Substitutions in a minibinder designed against a Bacteroides DUF3836 domain-containing protein

The target was a DUF3836 domain-containing protein from Bacteroides.

Target sequence: MNATVILSAVMAMATSVASVSNFAYNSEINNGKVESQTVYEVQNQKYLQPHLKYNYTYDEQNRLIQKEVLKWNKQAQKYDKDRCLTITYGTDKTAVEYASWNTGTNAYSNIKEKAVYRENAMGMAENYQSYAWNERQNEWDLVVEHATLSWEEALLTMK

Starting binder sequence: QNVFSIVPLSEEVKDIASMIIDFLSGDFSGDDDGYDEVMKALARLSPKTIRFIVQFLEHELEEDPSGVLELPFLFKFVERELRN

Nothing was tested in the laboratory, and all structures and effects on binding are computed predictions.

1. In terms of predicted binding, Q1->E + P8->L left the binder on par with the parent sequence, here the starting design, and was not kept. Both substitutions lay in the binder's N-terminal strand. E1 preserved the backbone hydrogen bond of Q1 to target I29, an interaction that needs no particular side chain. P8 had grazed target T15 and N22, and L8 made equally marginal contact with A18 and V20.

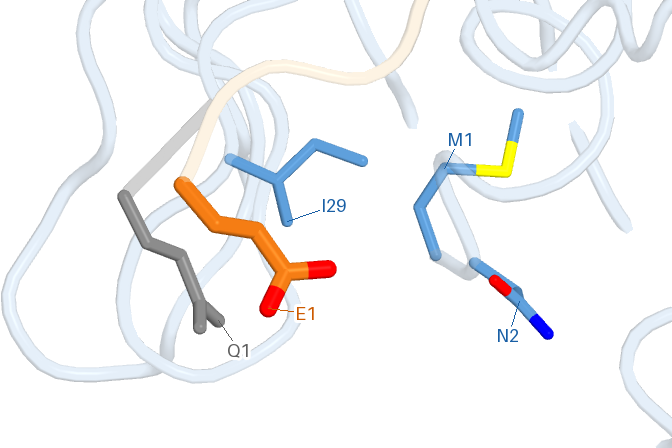
Q1->E beside target M1, N2 and I29, with the old side chain in gray, the new one in orange and target residues in blue. Only one of the repeated predictions is pictured each time, with dashes for its possible hydrogen bonds; the text follows the consensus of the predictions, so the two can differ.

2. The Q55->V mutant was predicted to show weaker binding than the parent sequence and was discarded. Q55, in the binder's third helix, had rested against target Y25. Valine is shorter, nonpolar and less favorable in helices, but the mutant could not be placed reliably on the target, so the cause remained uncertain.

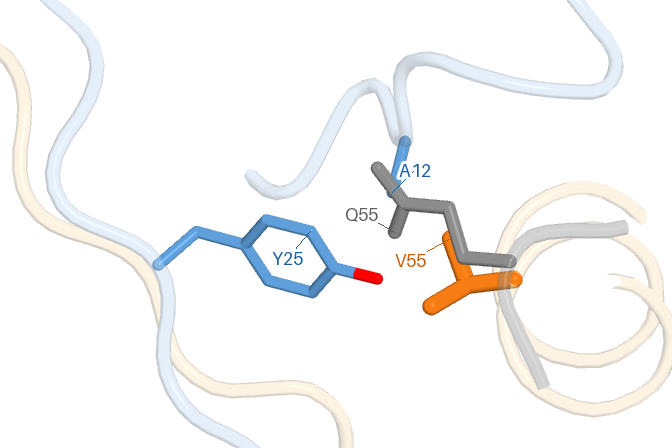
Q55->V with target A12 and Y25.

3. Mutant K40->I was classified as affinity-neutral in the prediction and was not retained. Neither lysine nor isoleucine at this position in the second helix touched the target consistently. The binder moved somewhat, but the added hydrophobic side chain apparently found no partner.

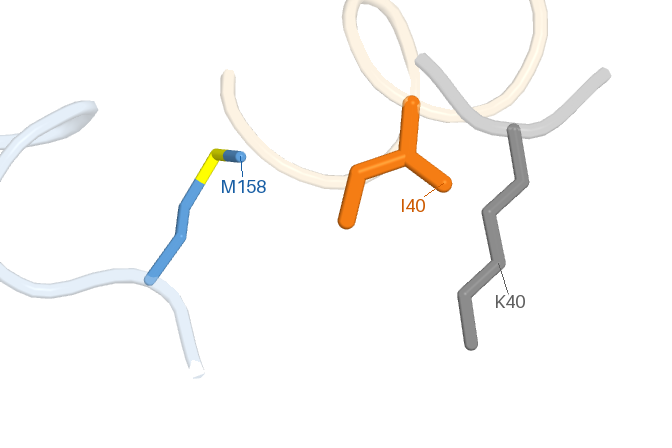
K40->I with target M158.

4. The predicted affinity conferred by Y35->L + Q55->V exceeded that of the parent sequence, and both substitutions were carried forward. V55 lay against target Y25, as Q55 had, while neither residue at position 35, in the second helix, made steady target contact. The binder repositioned, bringing its F56 against target V17. Because Q55->V alone had been unfavorable, the gain appeared to depend on L35, perhaps through altered helix packing, although Y35->L was not examined alone.

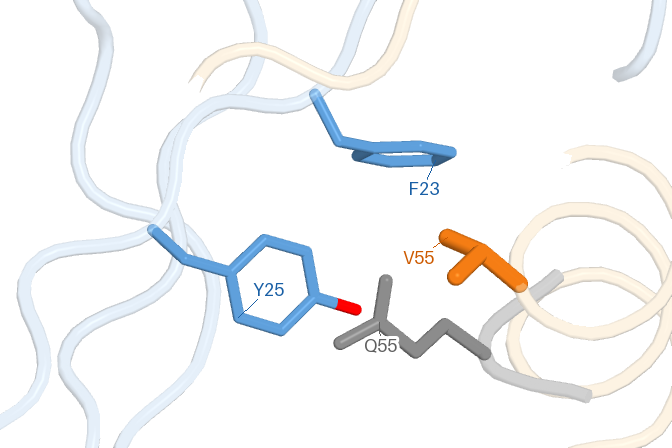
Q55->V with target F23 and Y25.

5. Given G67->L, the binder was expected to bind far worse, and the substitution was rejected. G67 sat near the start of the fourth helix, in slight contact with target V10. No dependable binding arrangement emerged for the mutant. The site may lack room for a large side chain, or may need the backbone freedom of glycine.

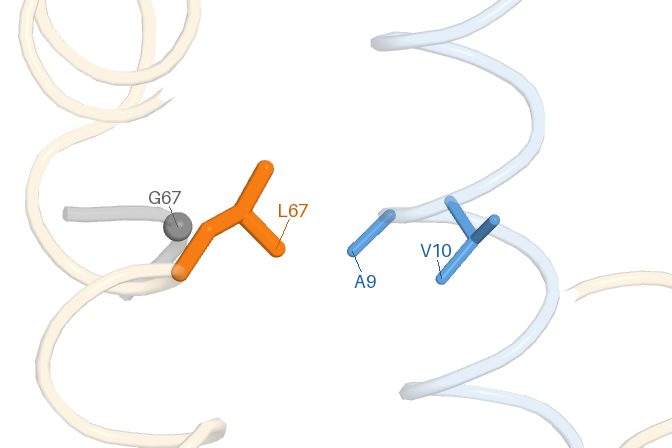
G67->L with target A9 and V10.

6. For predicted binding, S66->Y put the binder level with the parent sequence and was not adopted. S66, in the fourth helix, had hydrogen-bonded to target E113 through both backbone and side chain. Y66 kept a side-chain bond and laid its ring against target I6, E113 and V143, but the backbone bond disappeared, as did the contact of binder F56 with target V17. These gains and losses may have canceled.

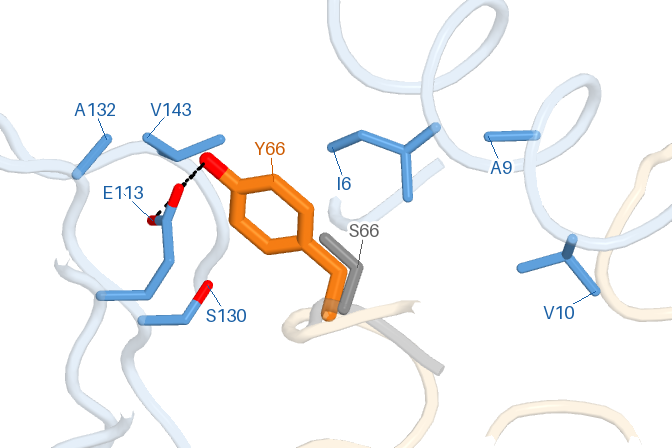
S66->Y with target I6, E113 and V143 among the surrounding residues.

7. The L71->M mutant was predicted to show much weaker binding than the parent sequence and was dropped. Neither side chain at this fourth-helix position engaged the target steadily. In the rearranged complex, binder L9 lost its backbone pairing with target S21 and binder F73 left target H146, although binder E62 gained a salt bridge to target K71. The effect was probably indirect, with flexible methionine supporting the helix less well than branched leucine.

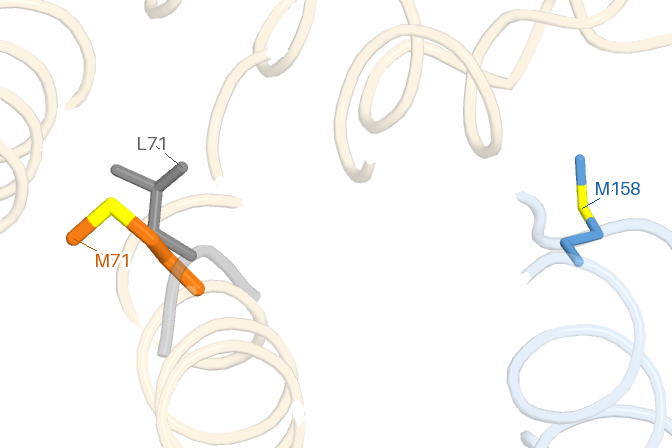
L71->M with target M158.

8. Mutant E60->S was classified as strongly affinity-reducing in the prediction and was not kept. E60, in the third helix, had only brushed target T15, S16 and V17, and the mutant gave no trustworthy model of the complex. Such light contacts did not explain so large a loss, though serine's lower helix propensity may have contributed.

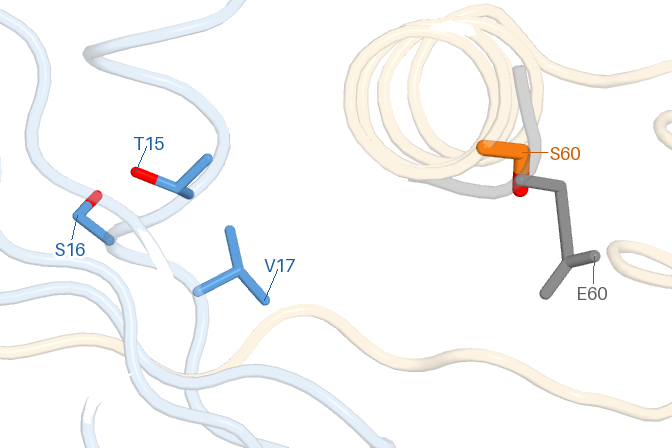
E60->S with target T15, S16 and V17.

9. The predicted affinity conferred by L24->M + L71->F trailed far behind that of the parent sequence, and the pair was discarded. L24, in the first helix, had been at the fringe of target S8 and V10, while L71 had no steady target partner. The mutant's placement was uncertain, and the two effects could not be separated. The result was nevertheless consistent with a preference for leucine at position 71.

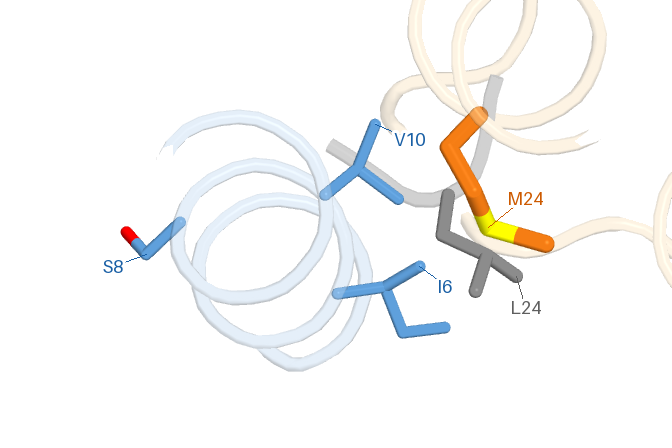
L24->M with target I6, S8 and V10.

10. With F73->Y, the binder was expected to bind about as well as before, and phenylalanine was retained. F73 had projected from the fourth helix onto target Y128, H146 and T148. Y73 kept Y128 and H146 and exchanged T148 for Y117 and A125, while binder S66 lost its backbone bond to target E113. This aromatic-rich patch seemed to accept either ring, with no net benefit from the hydroxyl.

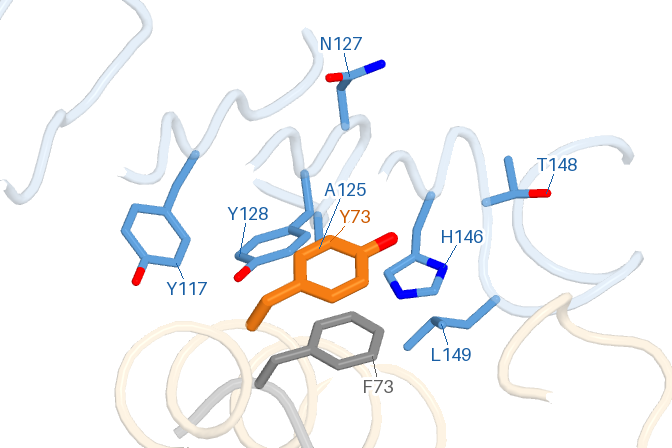
F73->Y with target Y117, A125, Y128, H146 and T148 among the nearby residues.

11. In terms of predicted binding, S5->E made the binder superior to the parent sequence and was carried forward. E5 maintained the strand's backbone hydrogen bond to target Y25, and its longer side chain reached target A14 and T15 without forming a salt bridge. The binder also settled differently: its L35 met target L155, its L74 met W151, and its E62 paired with K71. Binder L9 lost target S21 and binder F56 lost V17. The benefit may have come as much from this reseating as from the local contacts.

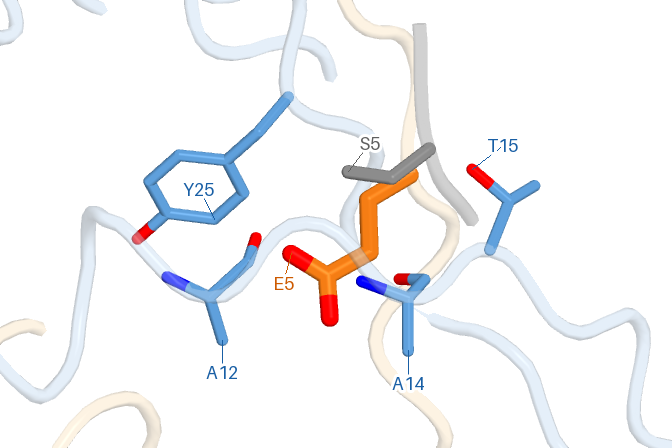
S5->E with target A12, A14, T15 and Y25.

12. The F73->L mutant was predicted to show weaker binding than the parent sequence and was rejected. In this parent, F73 had contacted target Y117, A125, N127, Y128, H146 and W151, whereas L73 reached only Y128. Neighboring binder P72 also withdrew from target Y117, and added contacts around the N-terminal strand did not appear to compensate. Since tyrosine had been tolerated, the site probably required a broad aromatic ring rather than hydrophobicity alone.

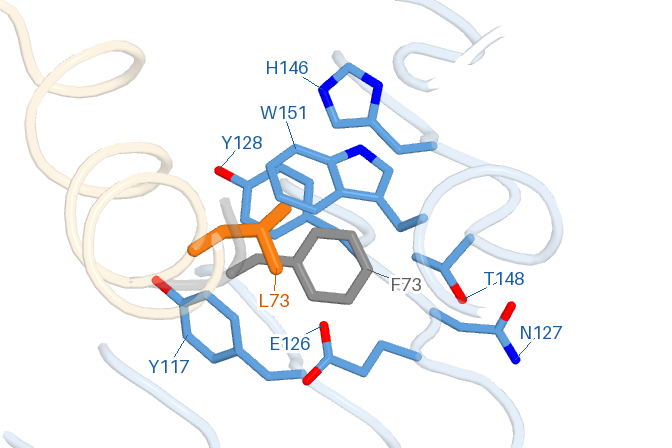
F73->L with target Y117, N127, Y128, H146 and W151 among the surrounding residues.

13. Mutant P65->L was classified as strongly affinity-reducing in the prediction and was set aside. P65 began the fourth helix and lay against target Y98 and E113. L65 kept those contacts and added K112, but the binder moved, losing the backbone bond from its E62 to target R83 and the contact of its F77 with target T148. Proline's rigidity may have mattered more than extra surface, by fixing the turn into this helix.

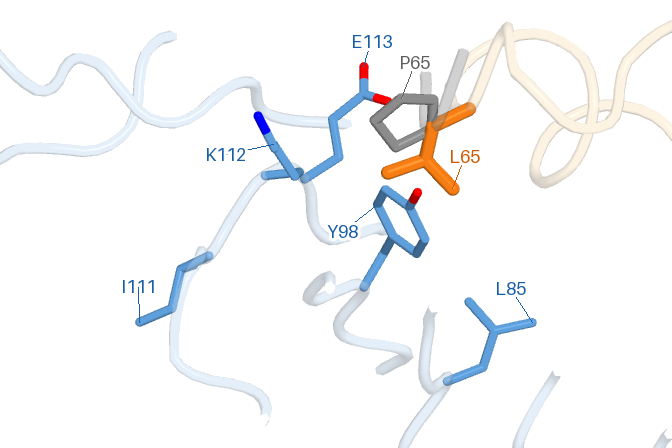
P65->L with target L85, Y98, I111, K112 and E113.

14. The predicted affinity conferred by E5->L fell short of that of the parent sequence, so E5 stayed. L5 preserved the backbone bond to target Y25 but not the contacts with A14 and T15. The contacts of binder L35 with target L155 and binder L74 with target W151, which had arrived with E5, also vanished. Serine, glutamate and leucine all paired with Y25, suggesting that glutamate's advantage lay in its long polar side chain and the seating it favored.

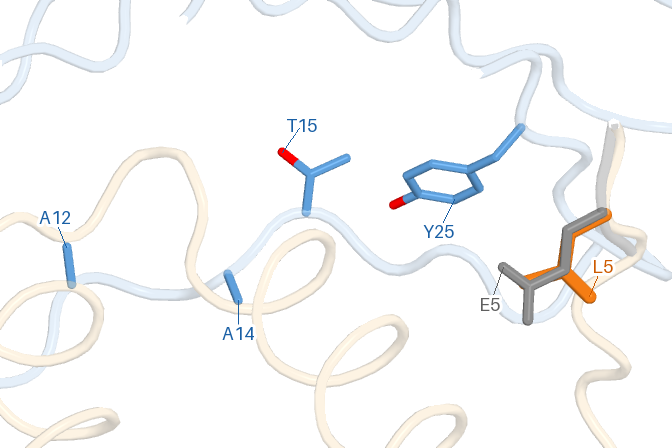
E5->L with target A12, A14, T15 and Y25.

15. Given E62->Q, the binder was expected to bind better, and the substitution was kept. E62, at the end of the third helix, had formed salt bridges with target K71 and R83 and a backbone hydrogen bond to R83. Q62 gave up the salt bridges but kept the backbone bond, added another to target Y98, and lay along R83 while hydrogen-bonding to it through the side chain. Binder I6, L9 and L69 also gained contact with target N22, S21 and Y128, respectively. A neutral amide costs less to bury than a carboxylate, which may have outweighed the lost charge pairing.

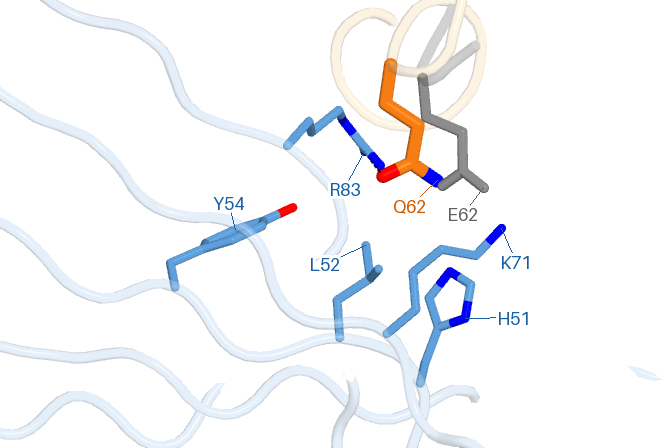
E62->Q with target H51, L52, Y54, K71 and R83.

The best design combined S5->E + Y35->L + Q55->V + E62->Q. It was predicted to bind far better than the starting design, and its interface was modeled with confidence.

Final binder sequence: QNVFEIVPLSEEVKDIASMIIDFLSGDFSGDDDGLDEVMKALARLSPKTIRFIVVFLEHELQEDPSGVLELPFLFKFVERELRN

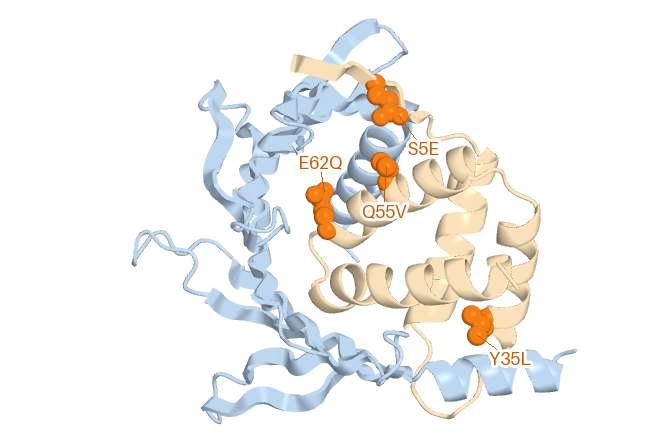
The final complex, with the target in pale blue, the binder in pale orange and side chains that differ from the start as orange spheres.

For this target, the predictions favored a binder strand that paired through residues 1, 3, 5 and 7 with the backbone of target I29, S27, Y25 and F23, flanked by hydrophobic F4, I6 and L9. Glutamate was preferred at binder position 5, although its contacts with target A14 and T15 did not persist in the final model. In the third helix, binder V55 and H59 covered target Y25 and F23, with valine favorable only alongside L35, and neutral Q62 suited target R83 better than glutamate did.

The fourth helix carried much of the remaining interface. There the predictions favored proline at binder position 65 against target Y98, a hydroxyl-bearing residue at 66 for target E113, and an aromatic ring at 73 for target Y117, Y128 and H146. Binder L69 occupied the surface around target V96 and A115, while binder F23, L35, M39, L74 and F77 gathered around target W151 and L155, though most of these positions were never varied. The predictions argued against leucine at binder positions 5, 65, 67 and 73, serine at 60, and replacing L71. Several of the largest predicted losses arose at residues with little or no target contact, so such positions could not be assumed free to change.